# Designing an antibody Fv against a Nocardiopsis dehydratase

The target is a putative pterin-4-alpha-carbinolamine dehydratase from Nocardiopsis.

Target sequence: MAVLSEEEIRDGLGRLVGWEWDTEGAAIRRSVRLVGFLEAVSLVNEVAQAAEQAGHHPDIDIRYDTVSLALSTHDEGGVTEKDMALAARVDELVEGTARVAE

Starting Fv, with VH and VL each numbered sequentially: VH: EVQLVESGGGLVKPGGSLRLSCAASGFTLRKYIMHWVRQTPEKRLEWVATILRRSGKTYFPDSVKGRFTISRDNAKNSLYLQMNSLRAEDTAVYYCARDNIDREKDILIGLDVWGQGTTVTVSS VL: DIVMTQTPLSLSVTPGQPASISCKSSQRPPGPLLENYLNWYLQKPGQSPQLLIYYASNRFSGVPDRFSGSGSGTDFTLKISRVEAEDVGVYYCMQDLKRPLTFGGGTKVEIK

Predicted structure:
């Protein structure tokens, strides 16, 4: 799996919702604020299931009602198509969740 | 006293447009997730729009997506539903509703305040 | 879409007798922490809906204790221990966990 170029990352982000490229961390990132803590944990559980199915996993941070996700392919030292594909799946999960606050 | 009051309903031909208003009093509208819910002549309740608090991101079911727009005016403490390309199946009583979160307890309460409703009839 | 199925469609109840309403969801919640996100609403004749029960079993402010909710996951029940004249109307369950938000078809409660 090849590390994506800047042009390829920007093109992929154009097909995503709410993801930003962190050039210094070599990752793409998204934060989602839920209505409360239980909704934040539930979103994490859904993301975890999608990650297991994909065989590719994000860094996940929960701060009370806010879930922050970072996707990178550490073995390759950058962002790959695996990261973009999982980000798109996360977008579907967030879109389907009625309990997003912001 | 917390209150929601809808207005703007009426009779409209298929393909027409209508704009509903919902005036909130007794609370600050922008601090809550707000919805429009309609009740068909068969008395079924159907969700038709959501607007999130600060971001203003909006959501719609497929049946109205692309035709309906929800917005708010925080200065007027009012919520709006713009309905375009109306169809006979859009005939309903339209309610605005507040989705409440108890911020001290972080407990979800649900649609705790509803307006009285405004009737929309789409007929030839 | 999550379909919420209520039974019965209508009840005719002698005052002072109990009533029971079932609501079944077509899909399980996405995780175990959200098994209780089910609300009940009452619409009295000529009125808008009003919140009755939230989180499957919590009575909303001002709701008499003769109303109780139970269940989790996909099967939920609303009970009225002693039906009174002011309890007449249509009862709706609702899930607000997944979009689209969906209501049950309603259960009409009348006095015999």
């Amino acid at each position: 799996m090849a590390v994506l170029s800047e042009e390829e990352i920007r093109d992929g982000l154009g097909r995503l919702v709410g993801w930003e490229w962190d050039t210094e961390g070599a990752a793409i990132r998204r934060s989602v604020r839920l209505v409360g803590f239980l909704e934040a944990v539930s979103l994490v559980n859904e993301v975890a299931q999608a990650a297991e199915q994909a065989g590719h996993h994000p860094d996940i941070d929960i701060r009370y009602d806010t879930v922050s996700l970072a996707l990178s392919t550490h073995d390759e030292g950058g962002v790959t198509e695996k990261d973009m594909a999982l980000a798109a799946r996360v977008d579907e999960l967030v879109e389907g969740t009625a309990r997003v606050a912001e | 006293e917390v209150q929601l009051v809808e207005s703007g309903g009426g009779l409209v031909k298929p393909g027409g447009s209508l704009r509903l208003s919902c005036a909130a009093s007794g609370f600050t509208l922008r601090k809550y997730i707000m919805h429009w819910v309609r009740q068909t002549p068969e008395k079924r309740l159907e969700w038709v729009a959501t607007i999130l608090r600060r971001s203003g991101k909006t959501y719609f079911p497929d049946s109205v997506k692309g035709r309906f727009t929800i917005s708010r005016d925080n200065a007027k403490n009012s919520l709006y539903l713009q309905m375009n390309s109306l169809r006979a199946e859009d005939t309903a009583v339209y309610y605005c509703a507040r989705d409440n979160i108890d911020r001290e307890k972080d407990i979800l309460i649900g649609l705790d305040v509803w307006g009285q409703g405004t009737t929309v009839t789409v007929s030839s | 879409d999550i379909v919420m199925t209520q039974t019965p469609l209508s009840l005719s109840v002698t005052p002072g007798q109990p009533a029971s309403i079932s609501c079944k969801s077509s899909q399980r919640p996405p995780g175990p922490l959200l098994e209780n996100y089910l609300n009940w609403y009452l619409q009295k004749p000529g009125q808008s809906p009003q919140l009755l029960i939230y989180y499957a079993s919590n009575r909303f402010s001002g709701v008499p204790d003769r109303f109780s909710g139970s269940g989790s996951g996909t099967d939920f029940t609303l009970k009225i221990s002693r039906v009174e004249a002011e309890d007449v109307g249509v009862y709706y369950c609702m899930q607000d966990l997944k979009r689209p938000l969906t209501f049950g078809g309603g259960t009409k409660v009348e006095i015999k």

Every structure described here, and every gain or loss in binding, is a computational estimate rather than a measurement.

## CDR-L1, CDR-L3 and the VH loops

The first step is VL p.Gly31Phe + VL p.Arg99Tyr, and its predicted outcome is a less stable complex. Each change puts an aromatic ring into a VL loop. Neither the starting Fv nor this variant can be placed reliably on the target, so contacts offer no explanation. The starting design remains the baseline.

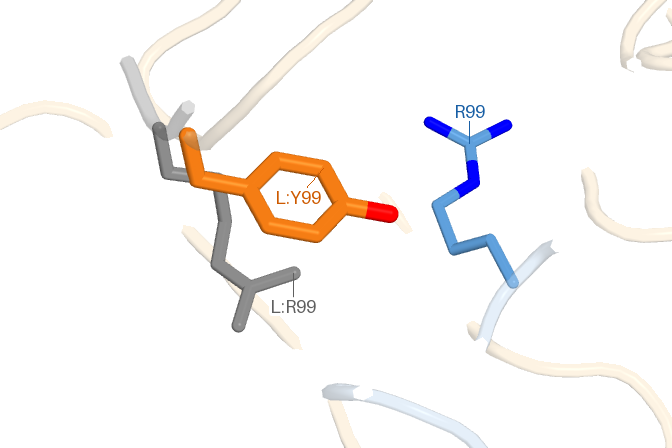
VL p.Arg99Tyr near target Arg99, with the old binder laid onto the new pose, the old side chain in gray, the new one in orange and the target in blue. These views use one predicted model apiece and draw its polar contacts as dashes; a bond that most other predictions lack is treated as absent in the text.

Compared with the baseline, VH p.Arg53Ile + VL p.Leu97Phe gives looser predicted binding. CDR-H2 trades a charge for a branched hydrophobe, and CDR-L3 gains bulk. The binding geometry is again uncertain before and after, and neither change is kept.

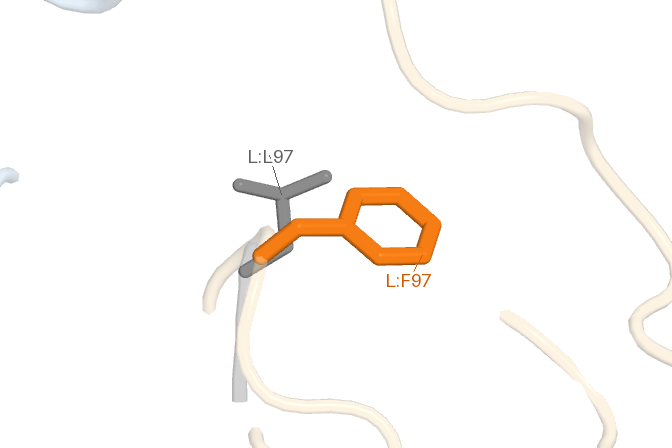
VL p.Leu97Phe, with the old binder laid onto the new pose and no target residue near enough to draw.

With VH p.Ile107Lys + VL p.Tyr37Leu, predicted affinity rises sharply. The Fv now takes up a well-defined position, with VL Leu37 of CDR-L1 resting against target Arg99, whose long aliphatic stem is a reasonable partner for leucine. VH Lys107, in CDR-H3, makes no consistent contact. That points toward the leucine, although this step cannot separate the two. Both enter the baseline.

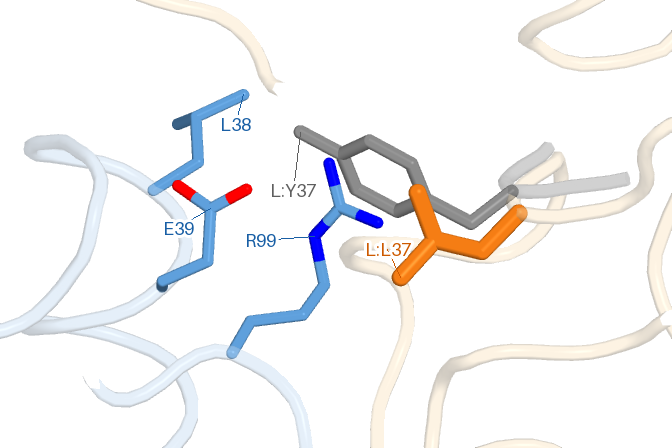
VL p.Tyr37Leu beside target Leu38, Glu39 and Arg99.

## CDR-H2 and the target's C-terminus

Next comes VH p.Arg54His + VH p.Ser55Asn, and modelled binding deteriorates badly. In the baseline, VH Ser55 lies against the target's last residue, Glu102, while VH Arg54 just grazes it. The variant has no dependable placement. Losing a positive charge near the acidic terminus could be responsible, as could crowding from the larger asparagine. The pair is dropped.

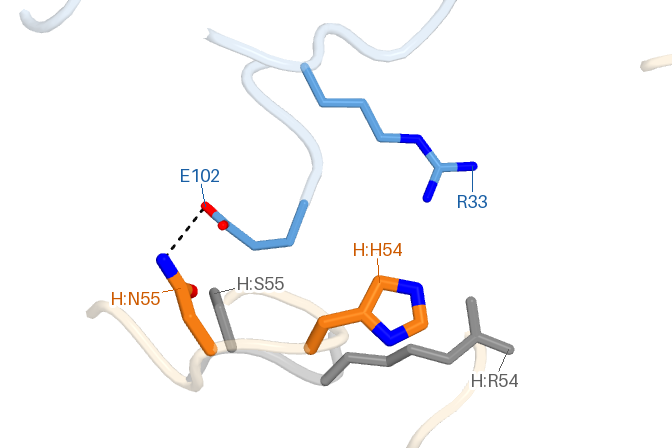
VH p.Arg54His + VH p.Ser55Asn with target Arg33 and Glu102.

The thing to know about VH p.Arg53Lys + VL p.Leu33Ala is that it greatly weakens the predicted interaction. VH Arg53 forms a salt bridge with target Glu102, despite sitting near the like charge of target Arg33. Lysine keeps the charge but only brushes target Ala101 and Glu102. Meanwhile, VL Leu33 leans on target Val41, and the shorter alanine meets target Leu38 instead. Either the lost bridge or the smaller hydrophobic surface could matter, and the baseline stands.

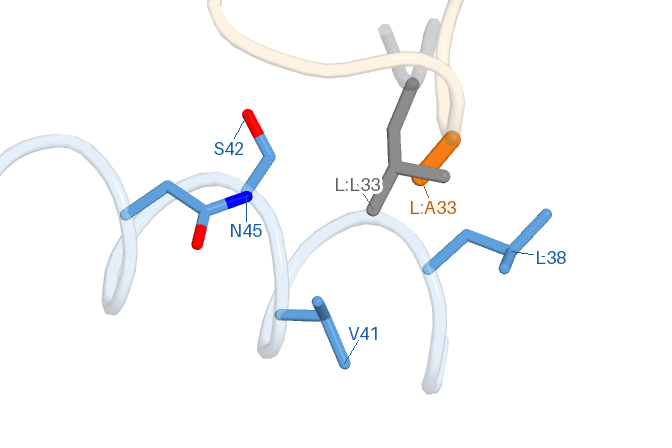
VL p.Leu33Ala with target Leu38, Val41, Ser42 and Asn45.

## CDR-L3 and its neighbours

The computed outcome of VL p.Lys98Glu is a strongly destabilized complex. VL Lys98 pairs with Glu46 on a target helix, and after the charge reversal the Fv no longer settles into a clear position. Because this change comes alone, the loss belongs to it, most likely because a salt bridge gives way to two repelling carboxylates. Lysine stays.

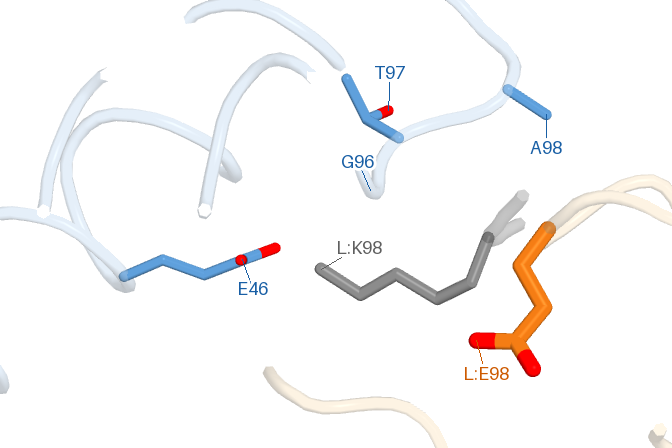
VL p.Lys98Glu with target Glu46, Gly96, Thr97 and Ala98.

Against the baseline, VH p.Leu52Val + VL p.Arg99Gln produces much looser modelled binding. VH Leu52 lies along target Val100, Ala101 and Glu102. VL Arg99 hydrogen-bonds to the backbone of target Val94, Glu95 and Thr97, where a helix ends. It also sits against target Gly96 and Ala98, sharing a main-chain hydrogen bond with the glycine. Both replacements are shorter and may fail to reach these partners, but the variant's geometry is too uncertain to tell. Neither is kept.

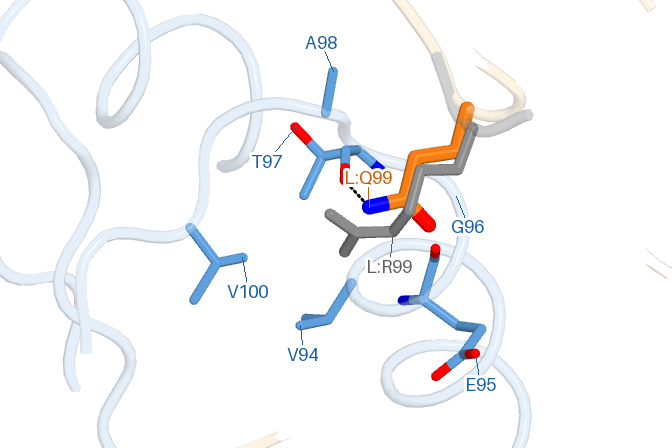
VL p.Arg99Gln with target Val94 through Ala98, and Val100.

Predicted affinity falls steeply with VH p.Arg53Asn + VL p.Arg99Leu. Asparagine cannot reproduce the salt bridge to target Glu102, and a leucine side chain has no donors for the target backbone around Glu95. No reliable complex emerges, so these are inferences from the old contacts. Both arginines remain in the baseline.

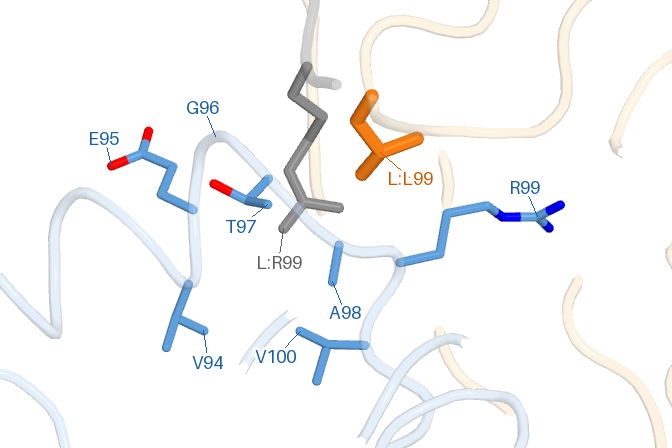
VL p.Arg99Leu with the target stretch from Val94 to Val100.

For VL p.Lys98Gln + VL p.Arg99Tyr, computed binding deteriorates severely relative to the baseline. CDR-L3 gives up adjacent positive charges, one paired with target Glu46 and the other engaging the helix end. The Fv's placement becomes unclear, and the cost cannot be divided between the changes. The pair is discarded.

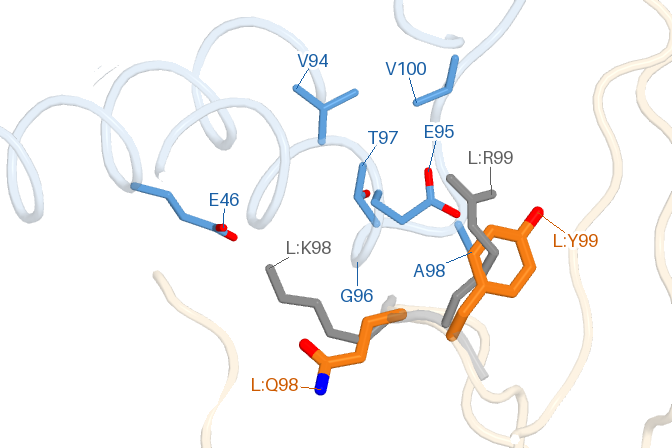
VL p.Lys98Gln + VL p.Arg99Tyr with target Glu46, Val94 through Ala98, and Val100.

What matters about VL p.Glu35Asp + VL p.Arg99Tyr is that it strengthens the predicted interaction. Neither acid at VL position 35 holds a lasting contact. VL Tyr99 gives up the arginine's side-chain hydrogen bonds, keeps the main-chain bond to target Gly96, and lies against target Thr97 and Ala98.

The interface also adjusts elsewhere. VH Ser55 gains a hydrogen bond to the backbone of target Glu102, VH Lys57 a salt bridge to target Glu95, and VL Asp96 a backbone hydrogen bond to target Arg99. VH Arg53 is no longer close to target Arg33, and VH Tyr59 leaves target Glu95. The same tyrosine was part of a heavy loss in the previous step, which suggests that keeping VL Lys98 matters, though VL Asp35 may help indirectly. Both changes are carried forward.

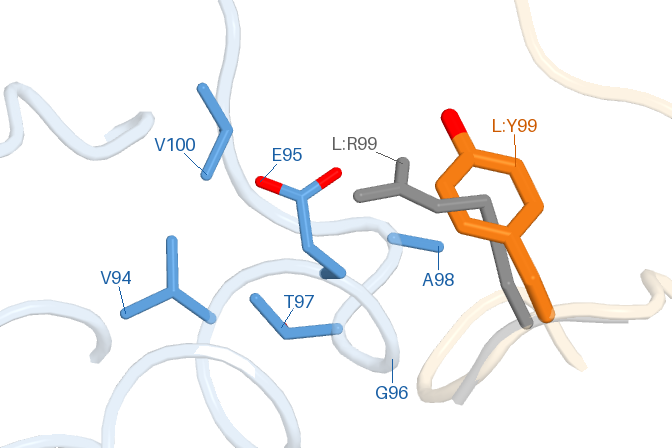
VL p.Arg99Tyr with target Val94 through Ala98, and Val100.

## Around target Arg99 and Glu102

The expected outcome of VH p.Arg54Gln + VL p.Pro30Ile is a far less stable complex. In the current baseline, VH Arg54 makes a salt bridge with target Glu102, though close to target Arg33, and VL Pro30 rests on target Glu46. The variant lacks a trustworthy orientation. Removing the charge or releasing proline's constraint on CDR-L1 could each account for that, and neither change is retained.

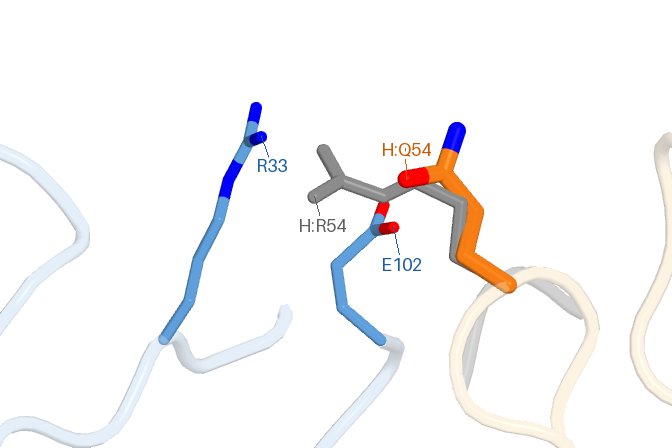
VH p.Arg54Gln with target Arg33 and Glu102, the variant laid onto the earlier design's pose.

Set beside the baseline, VH p.Ser55Pro + VL p.Asp96Gly yields looser predicted binding. Proline has neither an amide hydrogen nor a hydroxyl, and the hydrogen bonds from VH Ser55 to the backbone of target Glu102 give way to a glancing touch. VL Gly96 keeps the backbone hydrogen bond to target Arg99 but loses the salt bridge. VH Arg53 also returns to the vicinity of target Arg33. The polar grip on the target's tail appears to suffer at both sites, and the baseline is unchanged.

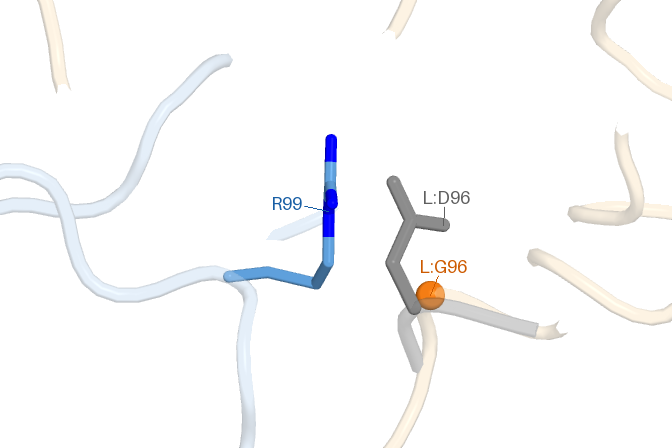
VL p.Asp96Gly with target Arg99.

## The VL loops and the target's helices

With VL p.Gly31Phe, predicted affinity goes up. Glycine had no persistent partner, whereas phenylalanine covers target Leu38, Val41, Ser42 and Asn45, along one face of a helix. VL Leu33 lets go of target Val41 and VL Leu34 of target Ser42, while VH Asp106 comes to rest against target Tyr64. A broad ring probably covers this partly hydrophobic face better than the leucines did, and it joins the baseline.

Both changes from the unfavorable first step are now present. Their value evidently depends on the rest of the binder, perhaps on its already having a defined seat on the target.

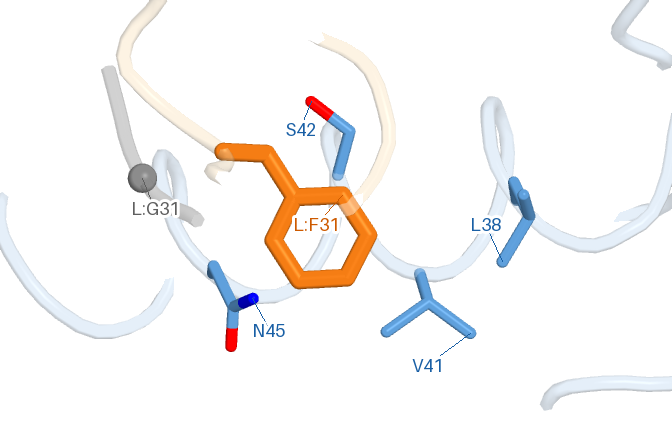
VL p.Gly31Phe with target Leu38, Val41, Ser42 and Asn45.

On the reversion VL p.Leu37Tyr, modelled binding deteriorates sharply. Tyrosine still meets target Arg99 and even adds packing and a hydrogen bond with target Glu39, but VL Tyr55 loses its hydrogen bond to target Arg99. The larger ring may disturb how that arginine is held, at a cost the new contacts do not repay. Leucine stays, and this isolated comparison supports its part in the gain at the third step.

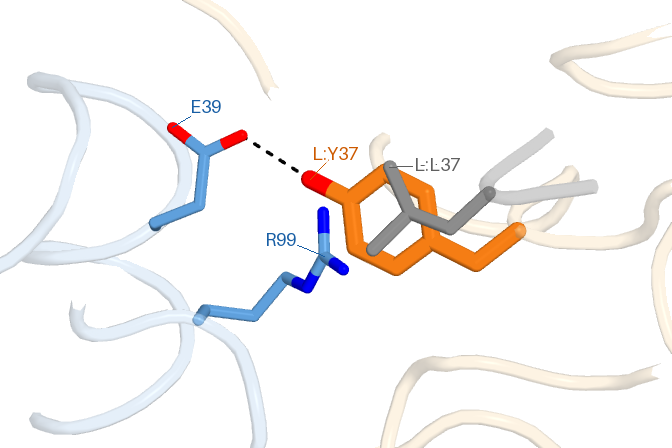
VL p.Leu37Tyr with target Glu39 and Arg99.

The point about VL p.Tyr99Gln is that it weakens the computed interaction considerably. Glutamine preserves the main-chain bond to target Gly96 and the contact with target Ala98, but loses target Thr97. Farther along, VH Ser55 loses its main-chain bond to target Glu102. The ring may therefore help position the whole tail, and tyrosine is retained.

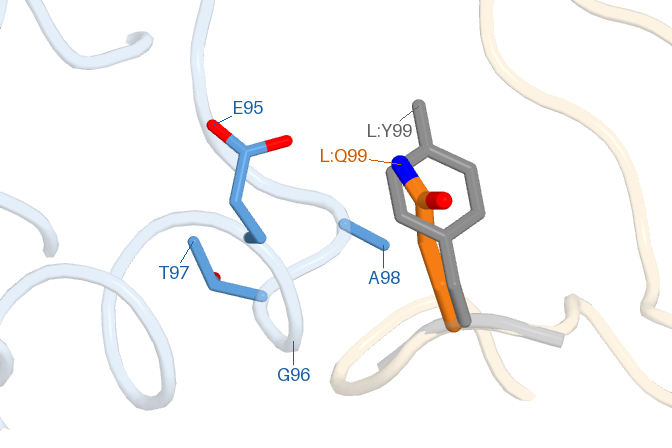
VL p.Tyr99Gln with target Glu95, Gly96, Thr97 and Ala98.

## CDR-H3 and the adjoining VL surface

The predicted outcome of VH p.Asp106Tyr + VL p.Asp96Glu is a destabilized complex. VH Asp106 fits against target Gly36 and Tyr64 and hydrogen-bonds to the latter, despite the nearby charge of target Asp65. Its tyrosine replacement only skims target Val35, Gly36 and Glu39. VL Glu96 keeps the backbone bond to target Arg99 but loses the salt bridge, suggesting that length matters there as well as charge. Neither change is adopted.

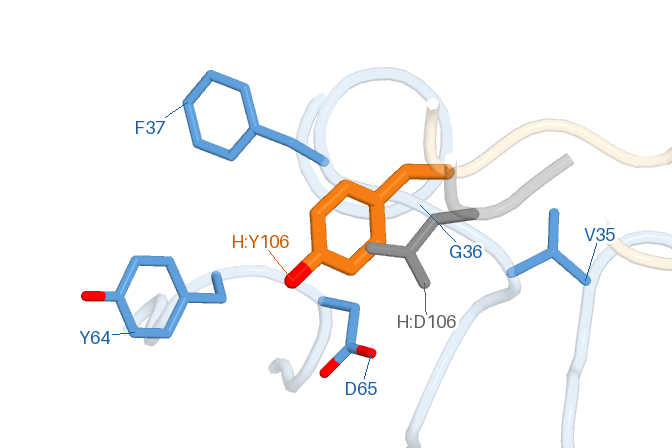
VH p.Asp106Tyr with target Val35, Gly36, Phe37, Tyr64 and Asp65.

Compared with the baseline, VL p.Phe31Leu produces far looser predicted binding. The ring spanning the target helix from Leu38 to Asn45 is gone, and the Fv can no longer be positioned with confidence. Hydrophobicity alone seems insufficient. Since glycine here allowed a defined complex earlier, the branched leucine may fit poorly as well as covering less. Phenylalanine stays.

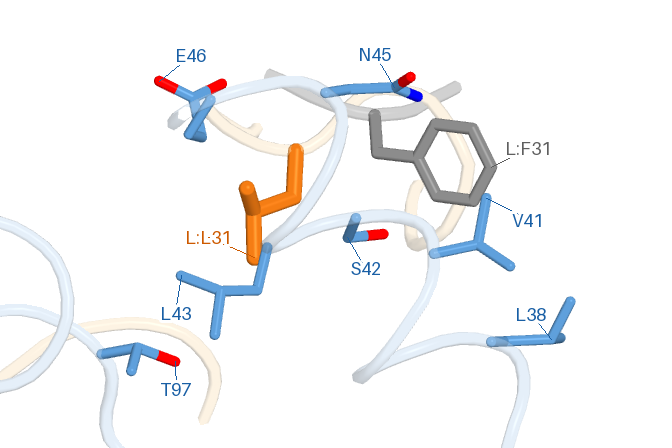
VL p.Phe31Leu with target residues including Leu38, Val41, Ser42 and Asn45.

With VH p.Asp106Phe, predicted affinity drops steeply. Phenylalanine removes the like charge near target Asp65, but cannot hydrogen-bond to target Tyr64, and the resulting placement is unreliable. Together with the tyrosine variant, this suggests that a small polar side chain suits these target loops better than an aromatic one. Aspartate is kept.

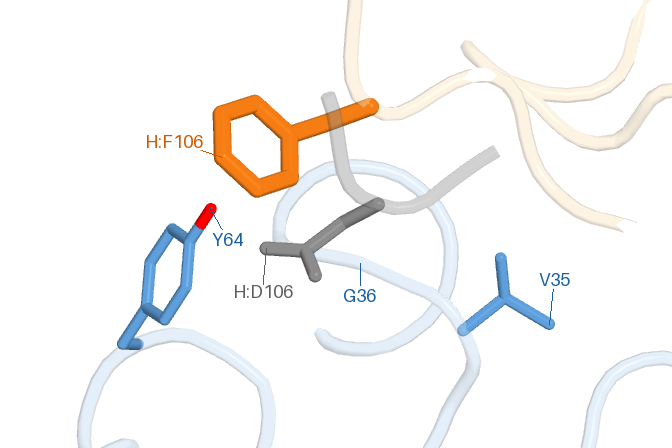
VH p.Asp106Phe with target Val35, Gly36 and Tyr64, the variant laid onto the earlier design's pose.

## The interface as a whole

The best design comes from the thirteenth step and carries VH p.Ile107Lys + VL p.Gly31Phe + VL p.Glu35Asp + VL p.Tyr37Leu + VL p.Arg99Tyr. It is predicted to bind far better than the start, through a confidently modelled interface.

Final sequence: VH: EVQLVESGGGLVKPGGSLRLSCAASGFTLRKYIMHWVRQTPEKRLEWVATILRRSGKTYFPDSVKGRFTISRDNAKNSLYLQMNSLRAEDTAVYYCARDNIDREKDKLIGLDVWGQGTTVTVSS VL: DIVMTQTPLSLSVTPGQPASISCKSSQRPPFPLLDNLLNWYLQKPGQSPQLLIYYASNRFSGVPDRFSGSGSGTDFTLKISRVEAEDVGVYYCMQDLKYPLTFGGGTKVEIK

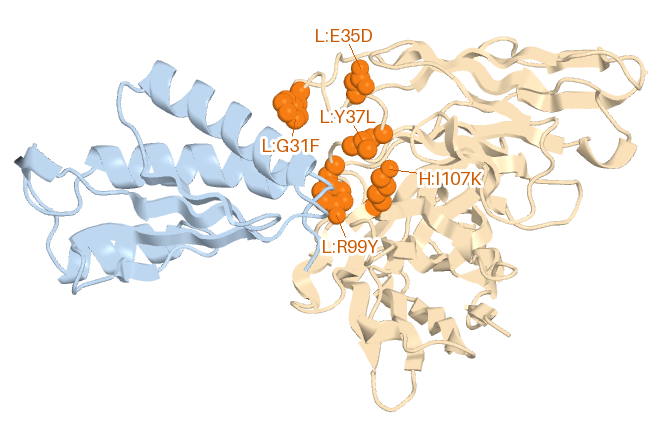
The whole final complex, with the target in pale blue, the binder in pale orange and the side chains that differ from the start as orange spheres.

The predictions favor a binder that holds the target's C-terminal tail along its length. Around target Arg99, they favor leucine at VL 37, a short acid at VL 96, a hydrogen bond from VL Tyr55 and packing from VH Leu108. VL Leu97 and Tyr99 pair their main chains with target Ala98 and Gly96, with tyrosine preferred over glutamine at VL 99. VH Lys57 meets target Glu95, while VH Leu52, Arg54 and a hydrogen-bonding Ser55 gather around target Glu102.

Away from the tail, they favor a flat aromatic ring at VL 31 on the target helix, flanked by VL Pro30 and Leu34, and a small hydrogen-bond acceptor at VH 106 beside target Tyr64. Lysine also looks worth keeping at VL 98, although its earlier salt bridge is not among the final contacts. VH Lys107 and VL Asp35 were never tested alone, so their worth is unknown.

The predictions disfavor an acid at VL 98, tyrosine at VL 37, leucine at VL 31 and aromatic bulk at VH 106. On the weaker evidence of paired changes, they also disfavor replacing VL Asp96, VH Ser55 or the arginines at VH 53 and 54.